Antibody Fv variants against a trigger factor domain

The target was the FKBP-type PPIase domain of trigger factor from Chlorobium phaeobacteroides.

Target sequence: TDTVIGDVEKLDAAGEPEEGGKTENHHFNLEYLPEDNPFRISLEGAKAGETVNVATTQKDPNTPVVSYRITVKEVKRLELP

Starting Fv, with heavy chain (HC) and light chain (LC) each numbered sequentially: VH: QVQLQESGPGLVKPSETLSLTCTVSGFSETLQTIHWVRQAPGKGLEWLGVILKSGKTYYNTPFTSRLTISVDTSKNQFSLKLSSVTAADTAVYYCARRKNLSLDHWGQGTLVTVSS VL: EIVLTQSPDFQSVTPKEKVTITCRASQSVFDELHWYQQKPDQSPKLLIKHASELASGIPSRFSGSGSGTDFTLTINSLEAEDAATYYCQQSFDMPFTFGQGTKLEIK

This is the structural model for those sequences.
């Protein structure tokens, strides 16, 4: 299972990055994410250099969708000793 | 009407195996992702583990050698076994259904006391 | 494992007042943070899912906010039946973890 390293930006309702909502070089170890985690779903198969949008979609139409933009910097296979 | 119901013996002797059943009904889907959570008297909630719709299990680190979670899909009946119990395992044990990453339905809980 | 730290551990409050409970995660859980209410001798009950979404059947006086590492549960006008222990819980990473709980009493 891959580790995806990327910069994560929380987006506002207009689709623009929120002030202070950036996390740099976040390590997503896909194996440890639940299978229904929207980050796992969106990042499987991602390649370095891609930009991936993740909606942490809520099913309630009265609640705004929260979205993130991930700029994938590196994808690496975790190898154990 | 959605229901989760825990059952099992309320008293278990030290060094023996604690064995509980969670019976699940009323959901529109036949397969469920079920978590087990416990609460020692007067203490907070402790996550034990999960069995996924696929049957794959994940256990919290302290329990990996003692805990087994399983399912009988024909009965929609989930089981928890915790071996080699001590007084520290005395707690109310809950099963809970996961949907969209939240635990939206919980059983009533069953108290298990570990005592000689 | 992701540690959730709630504040305060205990709060005694007057009916009709606004109550704020915080939960801090040891690393980002983005918006995968949920809140539960547990009344004495009862099972936990889902209040808020995904940081800010009100669960079905929950009164609108409850609300949640935050993302990343800092989250807040708010009760805008406290009712007597809101006396309970409140837990945050993250579902971003396994193992799932709970905060230590915040006990809320009515003055």
């Amino acid at each position: 299972t891959d580790t995806v390293i990327g910069d994560v930006e929380k987006l506002d309702a207009a689709g623009e990055p929120e002030e202070g909502g950036k996390t740099e070089n976040h390590h997503f170890n896909l194996e440890y994410l639940p299978e229904d985690n929207p980050f796992r779903i969106s990042l499987e198969g991602a390649k370095a250099g891609e930009t991936v949008n993740v909606a942490t979609t809520q099913k309630d139409p009265n609640t705004p969708v929260v979205s993130y933009r991930i700029t994938v910097k590196e994808v690496k296979r975790l190898e154990l000793p | 009407q959605v229901q989760l119901q825990e059952s099992g013996p309320g008293l278990v002797k030290p060094s023996e195996t604690l064995s509980l059943t969670c019976t699940v009904s009323g959901f529109s889907e036949t397969l469920q992702t079920i978590h087990w959570v416990r609460q020692a008297p007067g203490k907070g909630l402790e996550w034990l583990g999960v069995i996924l719709k696929s049957g794959k299990t994940y256990y919290n680190t302290p329990f990996t050698s003692r805990l087994t979670i399983s399912v009988d899909t024909s009965k929609n009946q989930f089981s928890l076994k915790l071996s080699s119990v001590t007084a520290a395992d005395t707690a109310v044990y809950y099963c809970a259904r996961r949907k969209n990453l939240s635990l939206d339905h919980w059983g009533q809980g069953t108290l298990v006391t570990v005592s000689s | 494992e992701i540690v959730l730290t709630q504040s305060p551990d205990f709060q005694s409050v007057t009916p009709k007042e606004k109550v704020t409970i915080t939960c801090r995660a040891s690393q980002s859980v983005f918006d995968e943070l949920h809140w539960y209410q547990q009344k004495p001798d009862q099972s936990p009950k889902l209040l808020i899912k995904h940081a800010s979404e009100l669960a079905s059947g929950i009164p609108s006086r409850f609300s949640g906010s935050g993302s990343g590492t800092d989250f807040t549960l708010t009760i805008n006008s406290l009712e007597a039946e809101d006396a309970a222990t409140y837990y945050c819980q993250q579902s971003f990473d396994m193992p799932f973890t709970f905060g230590q709980g915040t006990k809320l009493e009515i003055k």

All structures and effects on binding below are a prediction model's estimates, not measured results.

The first variant had F to H at LC position 92 in CDR-L3, where phenylalanine lay against target F28, L33, N37 and F39 and made a backbone hydrogen bond to N37. It was predicted to bind about equally well. Histidine kept target F28 and F39 and hydrogen-bonded to H26, while LC E32 picked up target N37 and F39. These additions may have offset the lost contacts. The parent sequence, meaning the best design so far, kept phenylalanine.

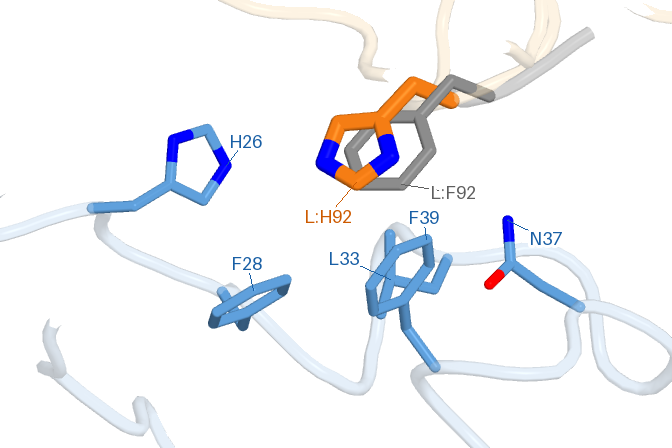
F to H at LC position 92, with the old side chain gray, the new one orange, and target H26, F28, L33, N37 and F39 blue. Here and below, any dashes link polar atoms that lie close in one sampled model; a bond that most other predictions lack is treated as absent in the text.

S to Y at LC position 28 replaced a CDR-L1 serine that grazed target H26. Carrying this mutation, the binder was essentially unchanged in modelled binding, so serine stayed. Tyrosine only brushed target T23, H26 and Y68, and LC H50 gained contact with target T57. The ring probably buried too little surface to matter.

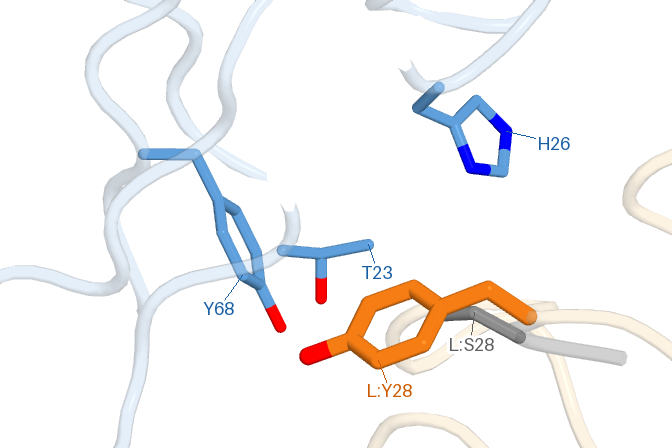
S to Y at LC position 28, with target T23, H26 and Y68.

R to E at HC position 98 reversed the charge of a CDR-H3 arginine that formed salt bridges with target E35 and D36. Binding dropped, per the model. Glutamate could not be placed reliably, but an acid facing two acids would likely turn attraction into repulsion.

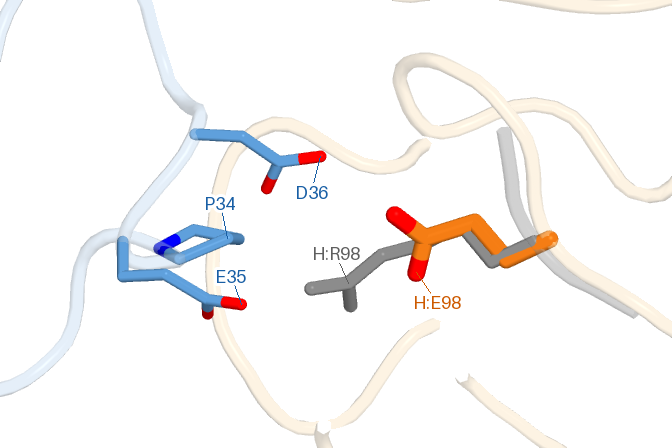
R to E at HC position 98, overlaid on the parent pose, with target P34, E35 and D36.

E to N at LC position 32 changed a CDR-L1 glutamate that only just reached target P38 and T56. Predicted affinity rose, and this variant became the parent sequence. Asparagine itself merely skimmed target N37, but HC Y58 gained a hydrogen bond to the backbone of target E31, and LC M94 settled against target Y32. A shorter, neutral side chain may have let the Fv sit better against this acidic stretch of the target.

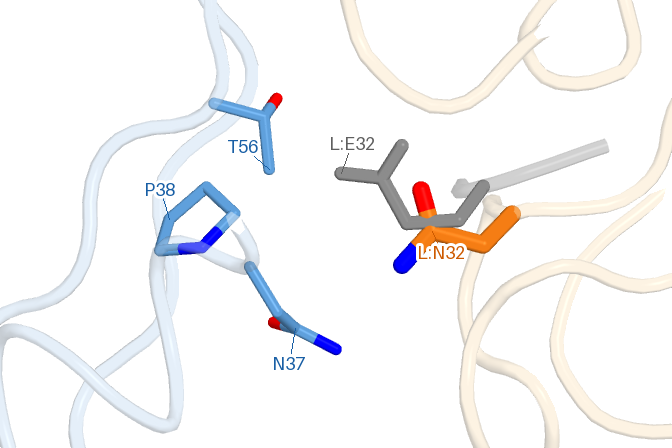
E to N at LC position 32, with target N37, P38 and T56.

R to E at HC position 98 was then tried in the new parent sequence, where arginine paired with target D36. The variant was predicted to bind far worse. It had no dependable pose, and charge repulsion was again a plausible cause.

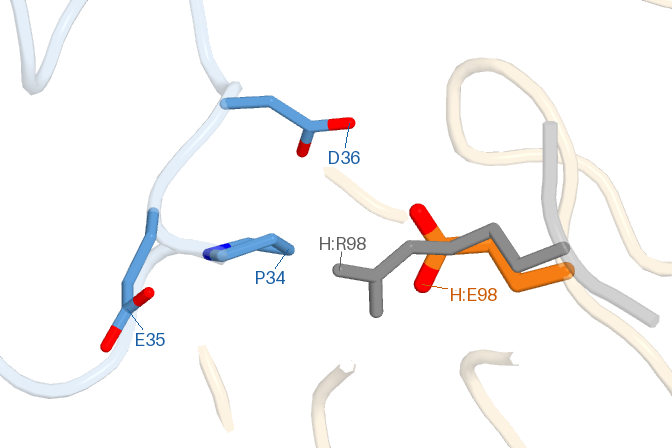
R to E at HC position 98, with target P34, E35 and D36.

L to Y at HC position 101 enlarged a CDR-H3 leucine that rested on target P34, D36 and N37. With tyrosine, the binder was severely impaired in computed binding. The model could not place it with confidence; perhaps the rigid ring was too large for the space beside this target loop.

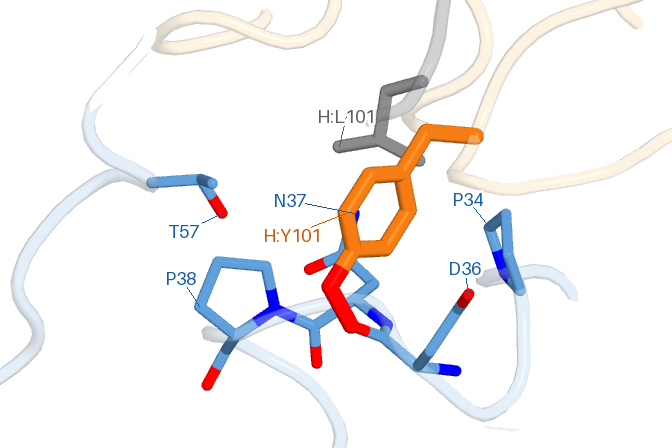
L to Y at HC position 101, with target P34, D36, N37, P38 and T57.

F to A at LC position 30 removed a CDR-L1 ring nestled among target V8, H26, F28, F39 and Y68. Binding dropped sharply, per the model. No trustworthy pose emerged, but a methyl group presumably could not cover this broad, largely aromatic patch.

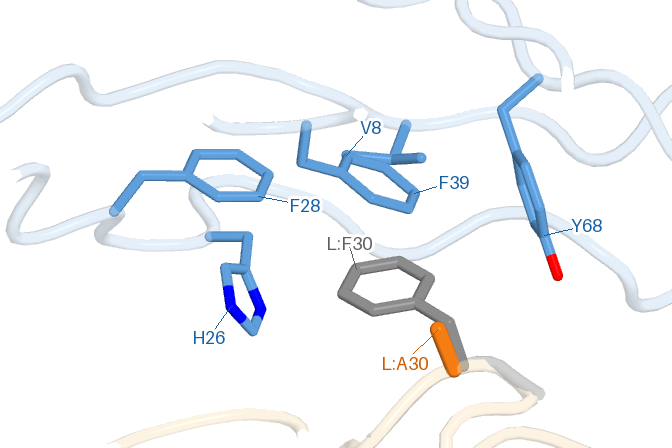
F to A at LC position 30, overlaid on the parent pose, with target V8, H26, F28, F39 and Y68.

M to V at LC position 94 altered a CDR-L3 methionine that contacted target Y32 and P34 and shared a backbone-to-backbone hydrogen bond with Y32. Predicted affinity fell steeply, and the pose was uncertain. Valine is shorter and branches next to the backbone, so it may have lost the packing and disturbed the hydrogen bond too.

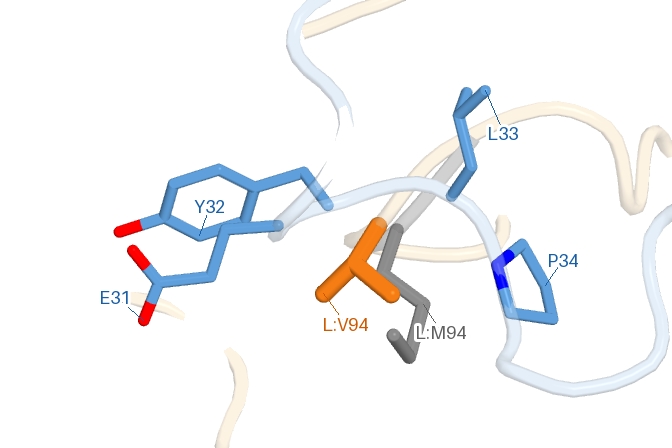
M to V at LC position 94, overlaid on the parent pose, with target E31, Y32, L33 and P34.

R to Y at HC position 98 put a neutral aromatic in place of the arginine paired with target D36. This variant was expected to bind far worse, and its contacts could not be assigned. Taken with the glutamate variants, it suggested that the positive charge itself mattered, beyond simply avoiding an acid.

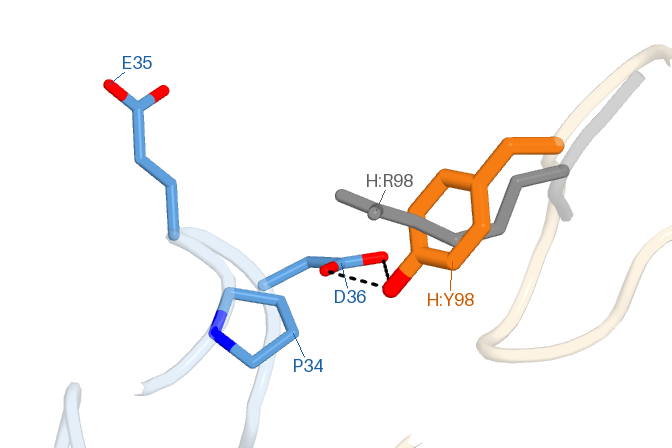
R to Y at HC position 98, with target P34, E35 and D36.

F to V at LC position 96 shrank a CDR-L3 residue that leaned on target P34. Carrying valine, the binder was greatly impaired in predicted binding, with no reliable pose. Aromatic rings stack well against proline, and valine probably could not reach it. The ring may also have supported the neighbouring binder loops.

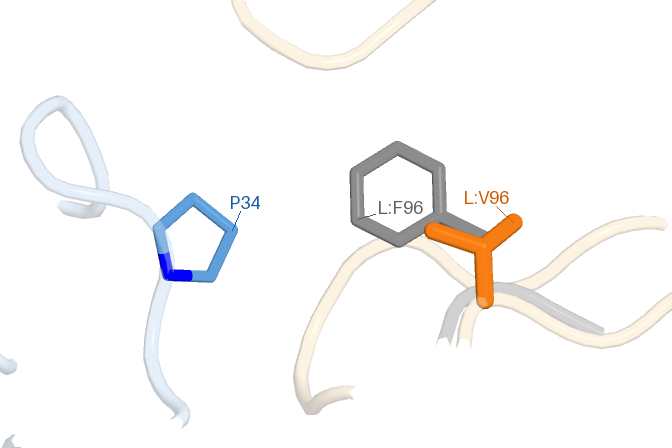
F to V at LC position 96, overlaid on the parent pose, with target P34.

L to V at HC position 101 shortened the hydrophobic side chain lying on target P34, D36 and N37. Modelled binding dropped a long way. The geometry was left unresolved, but hydrophobicity alone was apparently not enough without leucine's reach and shape.

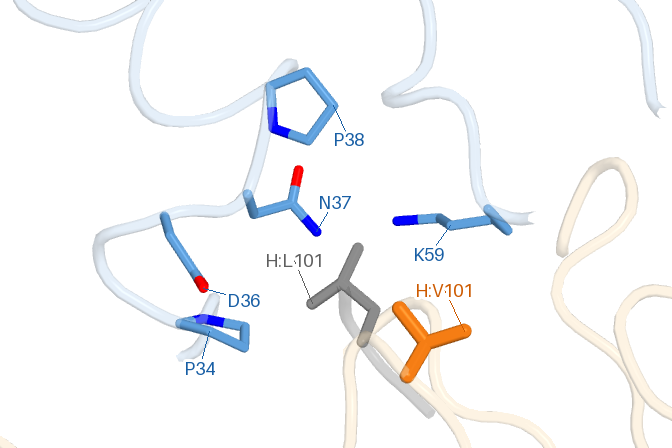
L to V at HC position 101, with target P34, D36, N37, P38 and K59.

L to K at HC position 101 swapped the same leucine, beside target D36, for a flexible, positively charged residue. Computed affinity fell far below that of the parent sequence. The model found no convincing placement, so any attraction to target D36 seemingly did not make up for leucine's fit.

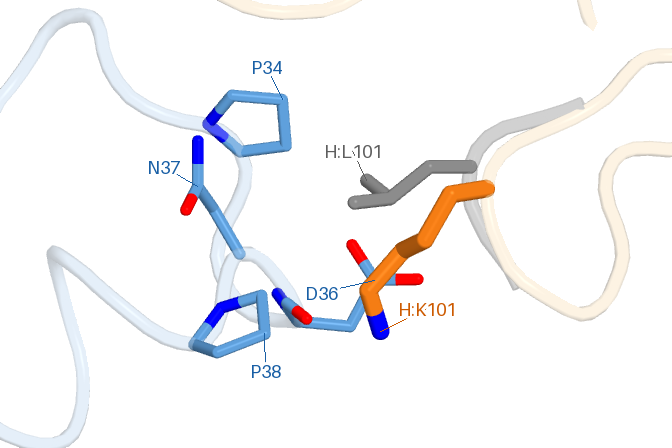
L to K at HC position 101, overlaid on the parent pose, with target P34, D36, N37 and P38.

D to E at LC position 93 lengthened a CDR-L3 aspartate that sat against target L33. The variant was predicted to bind better and became the parent sequence. Glutamate made only glancing contact with target Y32, L33 and P34, which did not readily explain the gain. The extra methylene possibly moved the charge away from a nonpolar surface.

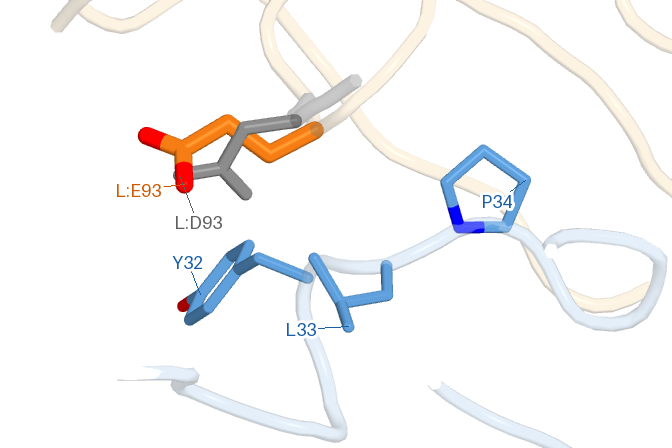
D to E at LC position 93, with target Y32, L33 and P34.

S to E at LC position 28 added a charge where serine lightly touched target H26. With this mutation, the binder was about unchanged in predicted binding, and serine was kept. Glutamate made fuller contact with target H26, and LC M94 regained contact with target P34. As with tyrosine, the position seemed too peripheral to contribute much.

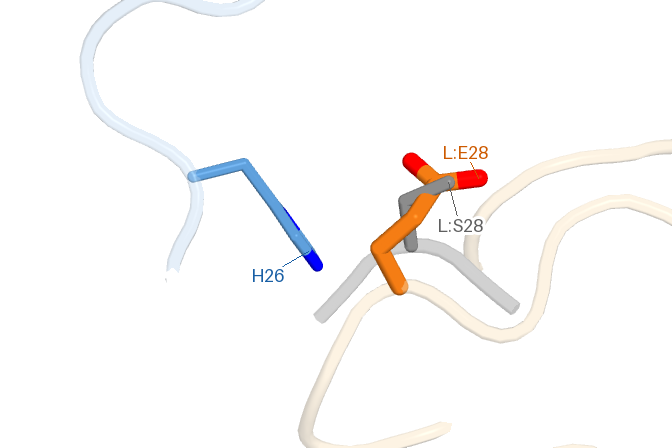
S to E at LC position 28, with target H26.

E to V at LC position 53 replaced a CDR-L2 glutamate that lay against target D60 and T63. Binding rose, per the model, and the mutation joined the parent sequence. Valine only grazed target K59, D60 and T63, while LC H50 came to rest against target K59. Removing an acid from beside target D60 probably relieved repulsion.

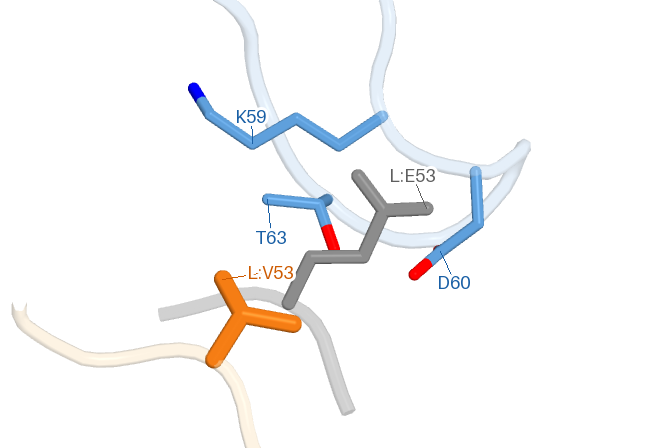
E to V at LC position 53, with target K59, D60 and T63.

L to G at HC position 101 removed the side chain covering target P34, D36 and N37. Predicted affinity fell sharply. Glycine held no consistent contact and the pose shifted, separating HC K56 from target E31, HC Y58 from target Y32, and the LC F92 side chain from target N37. Leucine's fit therefore appeared to help position both chains.

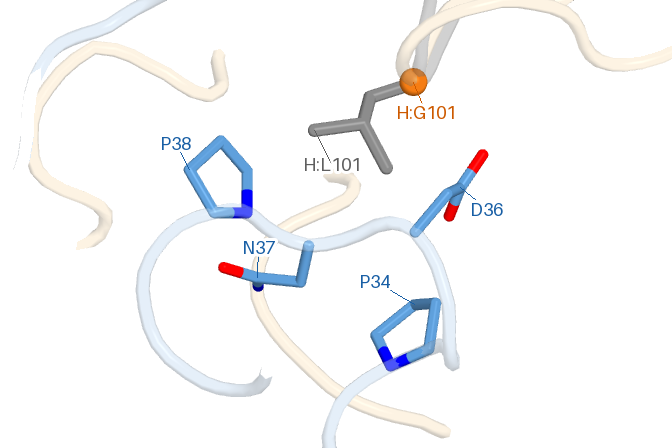
L to G at HC position 101, with target P34, D36, N37 and P38.

S to Y at LC position 91 enlarged a CDR-L3 serine that scarcely met target P34. The variant was predicted to bind far worse. Tyrosine only brushed target N37. LC D31 gained a backbone hydrogen bond to target Y68 and LC E93 met target Y32, but HC K56 lost its salt bridge to target E31, and HC Y58 lost its hold on target E31 and Y32. The added bulk may have tilted the target away from CDR-H2.

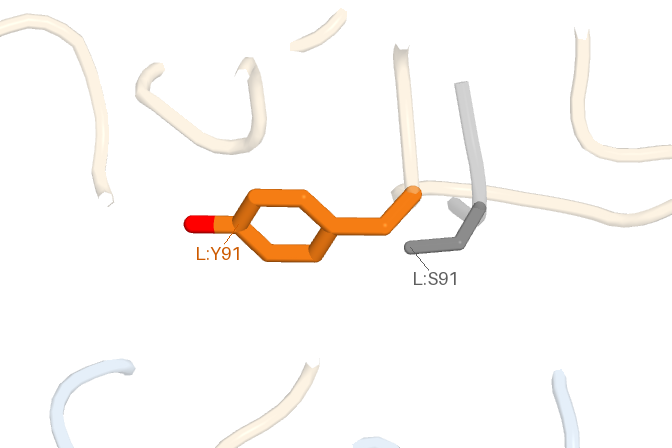
S to Y at LC position 91, in close-up.

The best design overall carried three LC mutations: E to N at position 32, E to V at position 53 and D to E at position 93. It was predicted to bind far better than the start, with moderate confidence in the modelled interface.

Final sequence: VH: QVQLQESGPGLVKPSETLSLTCTVSGFSETLQTIHWVRQAPGKGLEWLGVILKSGKTYYNTPFTSRLTISVDTSKNQFSLKLSSVTAADTAVYYCARRKNLSLDHWGQGTLVTVSS VL: EIVLTQSPDFQSVTPKEKVTITCRASQSVFDNLHWYQQKPDQSPKLLIKHASVLASGIPSRFSGSGSGTDFTLTINSLEAEDAATYYCQQSFEMPFTFGQGTKLEIK

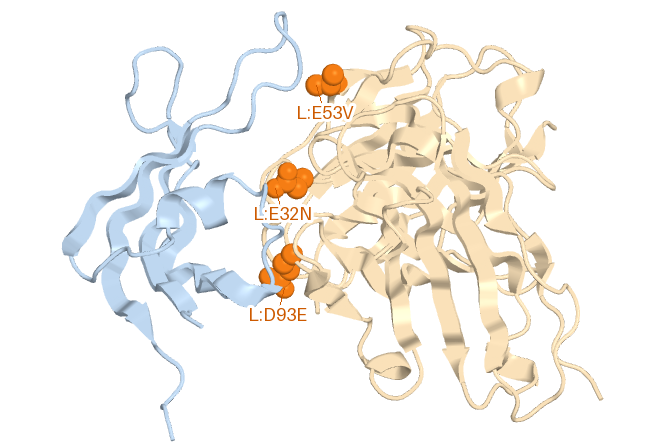
The whole final complex, with the target pale blue, the binder pale orange, and side chains that differ from the start as orange spheres.

The predictions favored a binder that held two adjoining surfaces. The aromatic patch around target F28 and F39 called for rings: phenylalanine at LC position 30, and phenylalanine or histidine at LC position 92. The loop from target P34 to N37 called for a positive arginine at HC position 98, a closely fitting leucine at HC position 101 and an aromatic at LC position 96. Alongside these, LC M94 bonded to the backbone of target Y32, and methionine was strongly preferred over valine. HC K56 and Y58 engaged target E31 and Y32, HC L52 met target E35, and LC D31 and H50 met target K59, although none of those five was varied.

At the margins, the predictions favored neutral asparagine and valine over glutamate at LC positions 32 and 53, and glutamate over aspartate at LC position 93, while LC position 28 was tolerant. They argued against losing the positive charge at HC position 98, replacing HC L101, shrinking LC F30 or F96, or putting a bulky ring at LC position 91.